A phenylalanine on a helix, flanked by aliphatic side chains and ringed by polar ones, marked the site on the target, an HTH araC/xylS-type domain-containing protein. The starting design was a two-helix minibinder of 68 residues. Plausible as they may be, all structures and binding effects described here were computed rather than measured.

Target sequence: MDVLAEALRVSGARGALGVVLEAGGTWGLWLDSSPGAALHVVSRGTMWLHVPGGKPLEVGEGDAVLLPPGTAHGLAGGPDTVMGPCDREATGRALTDGSALHLGSDPARTEVLILRYEQDPEVSTPVLTSLARPMHVTSRENAQFRKTVEFLTAELAQPQIGTTAAVNSIVDLLLIQFVRVWLARHPERQPGSWLGGMRDPVVRDALERVHARPEHPWTTESLAAATSVSRATLSRHFRSALGQTPGAYVTQWRLDLASVRLRDTDEPVESIADAVGYASPHAFSRAFRRARGMPPGEYRARLRGDRGQTATGGNA

Starting binder: DLRRIERKLDRFHDRKLRELAELLREVSGIGDPEEAERRMDQFQADFRRELAELFREIDRELEELAAS

The predicted pose of the binder on its target:
């Protein structure tokens, strides 16, 4: 199986509804892990993005950030601001009637479009599967991106019949521009890029084998043997091309496949763990929680509740 | 090369943005809400189909680039 085609099949993109945040003065908001990706667009002012383990990132007017599924993060007016949970009642009203969520004090110098992005299996994109960390796109980098943000802002400000379909289409346009910017940053030359991995013949051969049989008990030793190189050679090429060990990649891929099965099937968590190569449901659940910020059963339940589907079987 | 893929993405983006903006203008003048909604839903479905085709094409081009 083609490594790129498989990555595209695992990933999917679909815009979702969100909240308009109006914020001023000292303010901070912590957003817990979500099954879907997070997309934030600064329509007015500036903000700071806080991701555990990283430095605070300033996000300017017209900029956007895309965060992988399961990434807990914070939005704040400053790099050192204390961040707290959303007011659940105010957030619920904002989602229901479209009113803005207000934080801090007047005047509200910052406006952020907080979008939750549900994966859509009908659309595949390598950018969502390839992101190991937040992606920040600035309005100065790309005129098409800037125009698309302006269009999104205008549509959200004046809702009409068909606004949901329009917003979803505009988010798909933004995803195209995330891919475009990702390509312009020359991912084939960057450590940790799967495109860079595809250009390395040793890594490409290994990736094809892992993707063909993700359930196989791959070790660095067995994968090196299958690709006819030494263990040291395989590890060096993986570190150089992907910025991670062969074992770390296998784990990542298995969890990506598990996420798709959790979304698309009613299979018990134990069956999914076995199908993607975990000998223990407990080991699977720990690895999944570490990578996605929540247990697999909770991940499935949130995907089902967010989509409004009628699925009744929620096994943890 | 990657620049050709980038231009293809840019052309697709510009065309779809223009088409969407035009559709929204047309829909705002439709008196029948159900017809307006049907047209928007159809646009989104067609767009997603075209997007899937675009990404498959880019997939092939990236594979060719990686093989060279």
């Amino acid at each position: 199986m083609d490594v790129l085609a498989e990555a595209l099949r695992v990933s999917g993109a679909r815009g979702a509804l969100g909240v308009v945040l109006e914020a001023g003065g000292t303010w901070g908001l912590w957003l817990d892990s979500s099954p879907g990706a997070a997309l934030h667009v600064v329509s007015r002012g500036t903000m700071w993005l806080h991701v555990p383990g990283g430095k605070p990132l300033e996000v300017g007017e017209g900029d956007a950030v895309l965060l992988p599924p399961g990434t807990a993060h914070g939005l704040a007016g400053g790099p050192d601001t204390v961040m707290g949970p959303c007011d659940r009642e105010a957030t619920g009203r904002a989602l229901t009637d479209g009113s803005a969520l207000h934080l801090g004090s007047d005047p509200a110098r910052t406006e952020v479009l907080i979008l939750r992005y549900e994966q859509d299996p009908e659309v595949s994109t390598p950018v969502l599967t390839s992101l190991a960390r937040p992606m920040h796109v600035t309005s100065r980098e790309n005129a098409q991106f800037r125009k698309t943000v302006e269009f999104l802002t205008a549509e959200l400000a004046q809702p009409q019949i068909g606004t949901t379909a329009a917003v979803n289409s505009i988010v798909d346009l933004l995803l195209i521009q995330f891919v475009r910017v990702w390509l312009a940053r020359h991912p084939e030359r960057q450590p940790g890029s799967w495109l860079g991995g595809m250009r390395d013949p040793v890594v490409r051969d290994a990736l094809e084998r892992v993707h063909a049989r993700p359930e196989h008990p791959w070790t660095t030793e067995s994968l090196a043997a299958a690709t006819s190189v030494s263990r040291a050679t395989l590890s060096r090429h993986f570190r150089s091309a992907l910025g991670q060990t062969p074992g770390a990649y296998v784990t990542q891929w298995r969890l990506d496949l598990a996420s798709v099965r959790l979304r698309d099937t009613d299979e018990p968590v134990e069956s999914i763990a076995d199908a993607v190569g975990y000998a223990s449901p407990h080991a699977f659940s720990r690895a999944f929680r570490r990578a996605r910020g929540m247990p697999p059963g909770e991940y499935r339940a949130r995907l089902r509740g967010d989509r409004g589907q009628t699925a009744t079987g929620g096994n943890a | 090369d990657l620049r050709r893929i980038e231009r293809k993405l840019d052309r697709f983006h510009d065309r779809k943005l223009r088409e969407l903006a035009e559709l929204l203008r047309e829909v705002s003048g439709i008196g029948d809400p159900e017809e307006a909604e049907r047209r928007m839903d159809q646009f989104q479905a067609d767009f997603r189909r075209e997007l899937a085709e675009l990404f498959r094409e880019i997939d092939r081009e990236l594979e060719e680039l990686a093989a060279s």

The binder's first helix ran past target Arg180, Gln144 and Phe151, while its second crossed target Ala165, Ser169, Asp172 and Ile176. Each variant was compared with its parent, the best design up to that point.

The first variant was Ile5Leu + Phe47Leu. Binder Ile5 had grazed target Leu183, and Phe47, on the second helix, had rested against target Ser169, Asp172, Leu173 and Ile176. With both swapped in, the design ended up a stronger predicted binder and became the parent. Leu5 found no steady partner, Leu47 kept Ser169 and Leu173, and binder Lys16 also reached Leu173. The smaller residue at 47 may have let the helices settle, although neither substitution was tested alone.

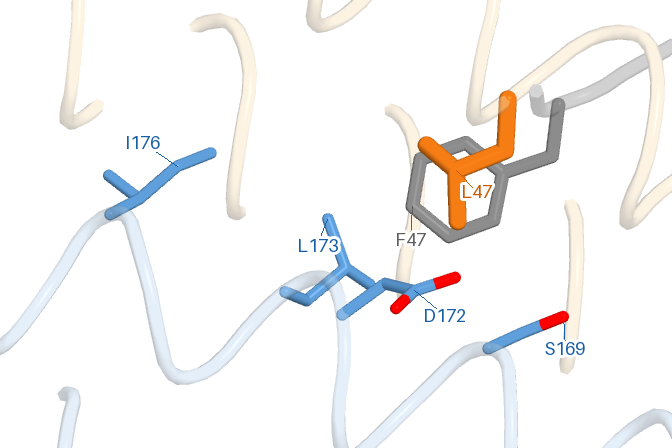
Phe47Leu, with the old side chain gray, the new one orange, and target Ser169, Asp172, Leu173 and Ile176 blue. In every panel, a dashed line is a polar contact in that particular model; some don't hold up in repeat predictions, and the text doesn't count them.

Gln44Tyr replaced a second-helix glutamine that brushed target Ala165, Asn168, Ser169 and Asp172. Relative to the parent, it made the modelled interaction weaker. The tyrosine lay against Asn168 and Ser169 and hydrogen-bonded to the backbone of target Gly15, but binder His13 lost target Ile176. Accommodating the ring may have shifted the binder.

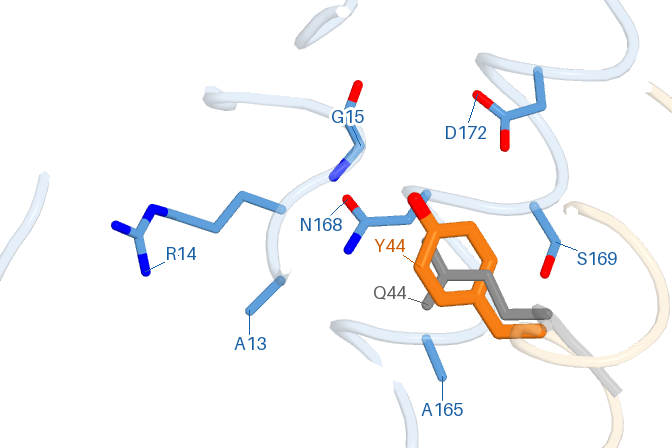
Gln44Tyr beside target Gly15, Asn168 and Ser169.

Leu24Ala shortened a first-helix side chain that met target Phe151, Glu155 and Ala166. The predicted outcome was a decline in binding. Alanine scarcely reached Phe151 and Glu155, and binder Met40 lost target Ala165, suggesting that leucine had filled a useful space.

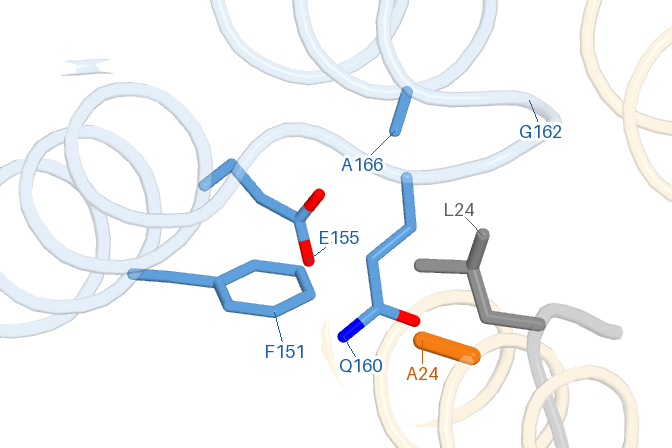
Leu24Ala near target Phe151, Glu155 and Ala166.

Asp10Lys + Leu20Ala altered two first-helix positions. Asp10 had formed a salt bridge with target Arg180 and a backbone hydrogen bond to target Gln144, while Leu20 had nestled among target Phe151, Ala166 and Ile170. Carrying both substitutions, the binder was expected to attach far less firmly. It could not be placed reliably on the target. Charge repulsion and lost hydrophobic burial were both plausible causes, but could not be separated.

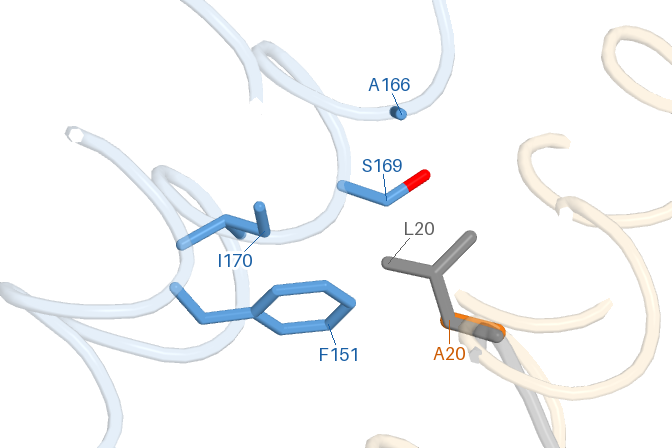
Leu20Ala, with the variant laid onto the parent's pose, among target Phe151, Ala166, Ser169 and Ile170.

Leu62Phe enlarged a residue near the end of the second helix that leaned on target Trp194 and Leu195. The swap gave a weaker binder in the prediction. Phenylalanine retained only Trp194, perhaps because a flat ring fitted this surface less well than a branched chain.

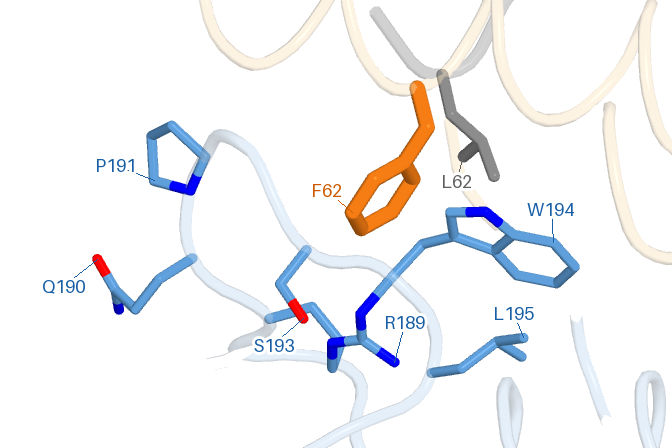
Leu62Phe beside target Trp194 and Leu195.

Arg48Leu replaced the second-helix arginine that formed a salt bridge with target Asp172. Compared with the parent, the computed interaction was much weaker, and no dependable pose emerged. Leucine could not pair with a carboxylate, which probably left Asp172 uncompensated at the interface.

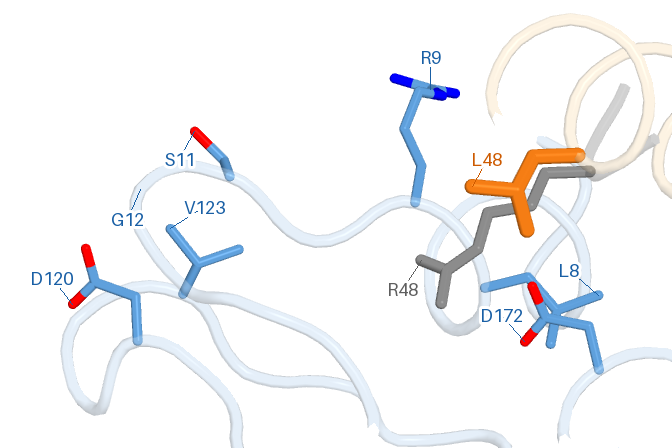
Arg48Leu near target Asp120, Val123 and Asp172.

Leu62Ile exchanged the leucine against target Trp194 and Leu195 for its isomer. The result was a decline in predicted binding. Isoleucine met target Trp182 and Leu183 instead, and binder Met40 lost target Ala165. Since size and hydrophobicity hardly changed, the position of the branch probably mattered.

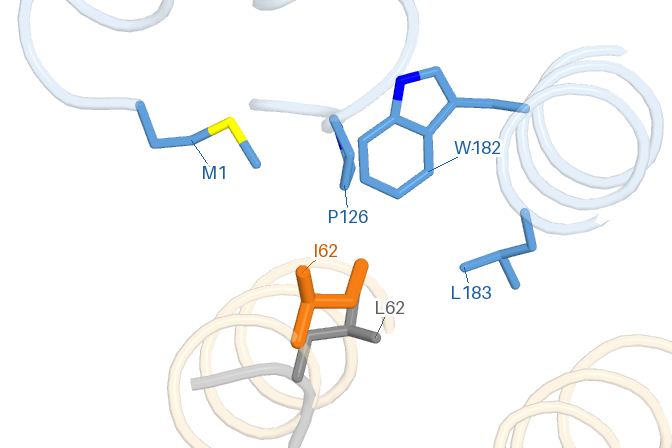
Leu62Ile, with the parent laid onto the variant's pose, near target Trp182 and Leu183.

Asp59Glu lengthened a second-helix residue that had no consistent contact with the target. Carrying it, the binder was predicted to attach more firmly, and this variant became the parent. The glutamate reached target Leu4 and Ala5 and hydrogen-bonded to the Ala5 backbone. The reach of one extra methylene apparently outweighed the nearby like charge of target Asp2.

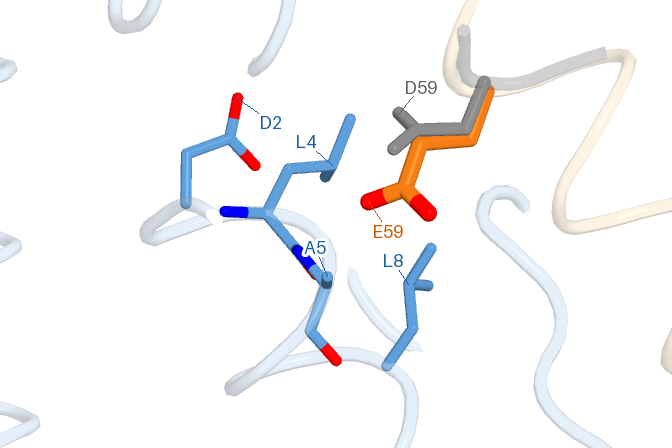
Asp59Glu, with the earlier binder laid onto the variant's pose, near target Asp2, Leu4, Ala5 and Leu8.

Leu24Tyr + Pro33Ala changed the leucine on target Phe151, Glu155 and Ala166, together with a second-helix proline on target Ile161. With these swapped in, the design ended up a far weaker modelled binder. Tyrosine hydrogen-bonded to target Glu155, Gln160 and Thr163 but left Phe151. Ala33 only skimmed Ile161, and binder Leu20 lost Ala166. The new polar bonds seemingly did not repay the lost packing, though either substitution could have been responsible.

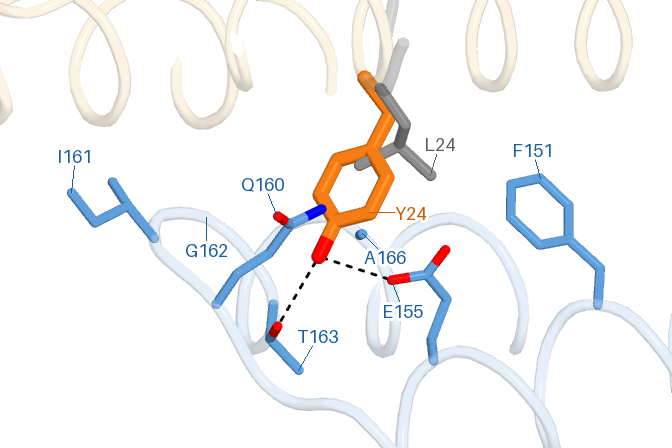
Leu24Tyr among target Phe151, Glu155, Gln160 and Thr163.

Lys16Tyr replaced a first-helix lysine that lay along target Leu173. Relative to the parent, it made the predicted interaction much weaker. Tyrosine hardly met Leu173, and binder Phe55 lost target Ile176. A flexible chain may have fitted where a rigid ring could not, although these small contact changes did not explain so large an effect.

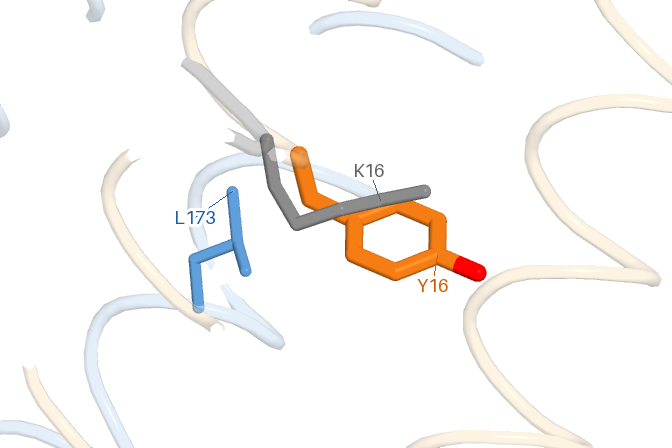
Lys16Tyr beside target Leu173.

Leu47Trp put the largest side chain where leucine had touched target Ser169 and Leu173. The computed outcome was a steep decline in binding, with no trustworthy placement of the binder. The indole probably crowded the middle of the interface, a reading consistent with the earlier gain when leucine replaced phenylalanine as part of a pair.

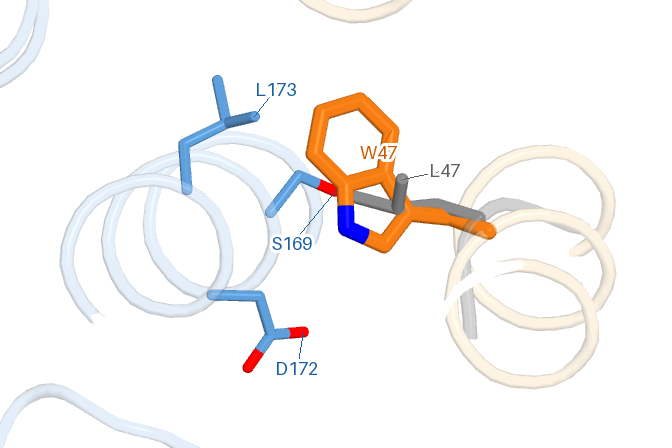
Leu47Trp near target Ser169, Asp172 and Leu173.

Leu20Met introduced an unbranched chain at the contact with target Phe151, Ala166 and Ile170. With it, the binder was expected to hold on far less firmly. Methionine kept those partners and added target Ser169, yet binder Leu17 lost target Leu173 and binder Arg48 lost its packing against target Asp172. The longer chain may have gained a local contact by displacing others.

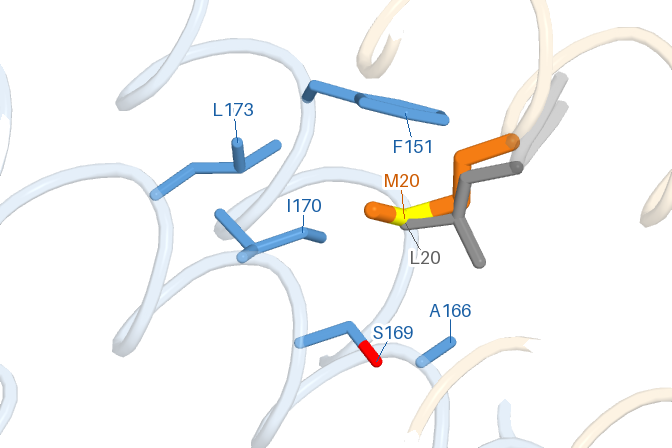
Leu20Met among target Phe151, Ala166, Ser169 and Ile170.

Glu37Asp shortened a second-helix acid that just reached target Ile161. The swap left a weaker predicted binder. Aspartate grazed Ile161 and target Gly162, while binder Leu17 and Met40 lost target Leu173 and Ala165, respectively. The local contacts offered little explanation, but aspartate's lower helix propensity may have contributed.

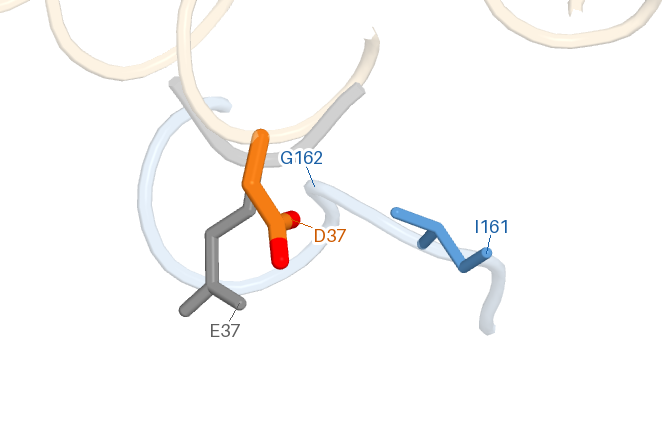
Glu37Asp near target Ile161 and Gly162.

Ala21Ser added a hydroxyl to a first-helix residue touching target Phe151. It made the modelled interaction neither appreciably stronger nor weaker, and the parent was retained. Serine preserved the contact, presumably because it was similarly small, although binder Met40 lost target Ala165.

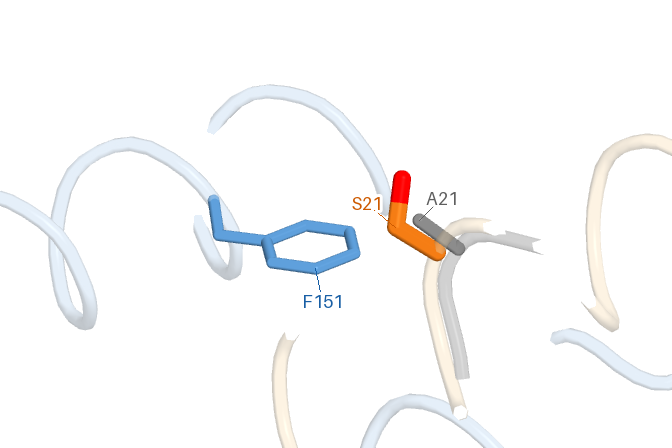
Ala21Ser beside target Phe151.

Arg48Met changed the arginine that, in the current parent, paired with target Asp172, hydrogen-bonded to the target Gly15 backbone and lay against target Arg14 despite their like charges. The outcome was a large decline in predicted binding, and the pose was uncertain. As with leucine, a hydrophobic chain seemed unable to stand in for the charged, hydrogen-bonding guanidinium group.

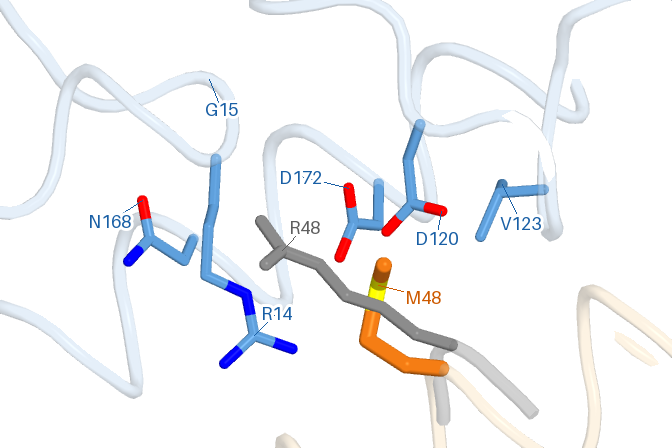
Arg48Met near target Arg14, Gly15 and Asp172.

Ser28Arg extended a residue at the end of the first helix that had only brushed target Gln160. Carrying it, the binder was computed to attach more firmly, and this variant became the parent. Arginine formed a salt bridge with target Glu155, lay along target Gln160 and Ile161, and hydrogen-bonded to the Ile161 backbone and target Thr163. Binder Leu24 also gained target Gly162. Length and positive charge probably let arginine engage this polar rim while Leu24 stayed on target Phe151.

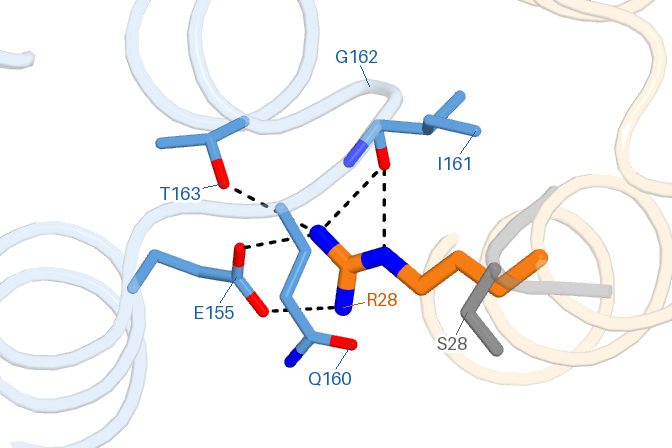
Ser28Arg among target Glu155, Gln160, Ile161 and Thr163.

Asp10Asn + Leu62Pro altered the salt-bridge partner of target Arg180 and the leucine now resting on target Trp182, Leu183 and Leu195. With both swapped in, the design ended up a weaker predicted binder. Asn10 kept the backbone bond to target Gln144 but offered Arg180 a hydrogen bond in place of the ion pair. Pro62 merely grazed target Arg199, while binder Leu5 gained Leu183. Lost charge, lost packing or helix disruption by proline could each have contributed.

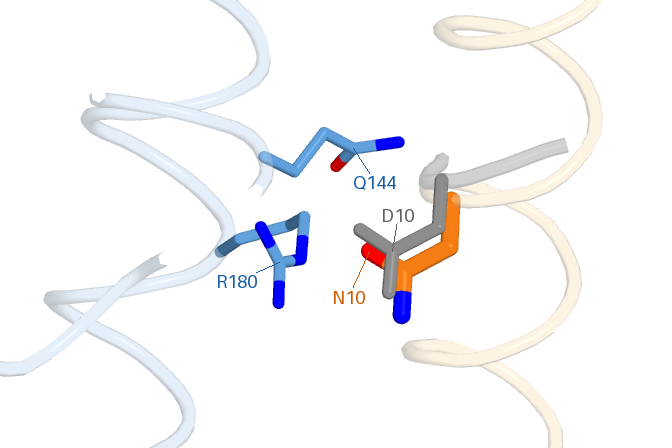
Asp10Asn beside target Gln144 and Arg180.

The best design overall carried Ile5Leu + Ser28Arg + Phe47Leu + Asp59Glu. Its interface was modelled with confidence, and it was predicted to bind far better than the starting design. Glu59 showed no steady contact in that model, so the explanation for its benefit remained tentative.

Final binder: DLRRLERKLDRFHDRKLRELAELLREVRGIGDPEEAERRMDQFQADLRRELAELFREIERELEELAAS

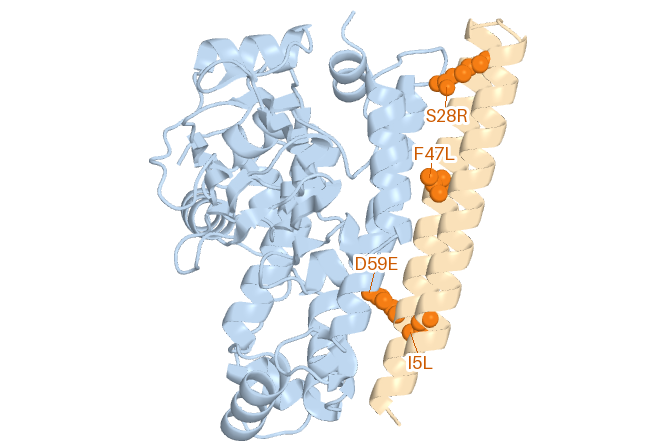
The final complex, with the target pale blue, the binder pale orange and the side chains that differ from the start as orange spheres.

Taken together, the predictions favored a closely fitted hydrophobic face bordered by complementary charges. Around target Phe151, they preferred leucine at binder positions 20 and 24 and accepted alanine or serine at 21. Leucine also suited position 47, against target Ser169 and Leu173, and position 62, near target Leu195. Lysine was preferred to tyrosine at 16, and glutamate to aspartate at 59.

The favored charge pairs joined binder Arg48 to target Asp172 and binder Arg28 to target Glu155. Binder Asp10 with target Arg180 probably belonged among them, though it was never changed alone. Binder His13, hydrogen-bonded to target Thr148 and Gln177, and binder Leu9, Phe12, Leu51 and Phe55, gathered around target Ile176, supplied much of the remaining interface but were not varied. The predictions argued against removing the charge at 48, introducing aromatic rings at 16, 44, 47 or 62, and shrinking or reshaping the fitted leucines, even when the replacement made new contacts of its own.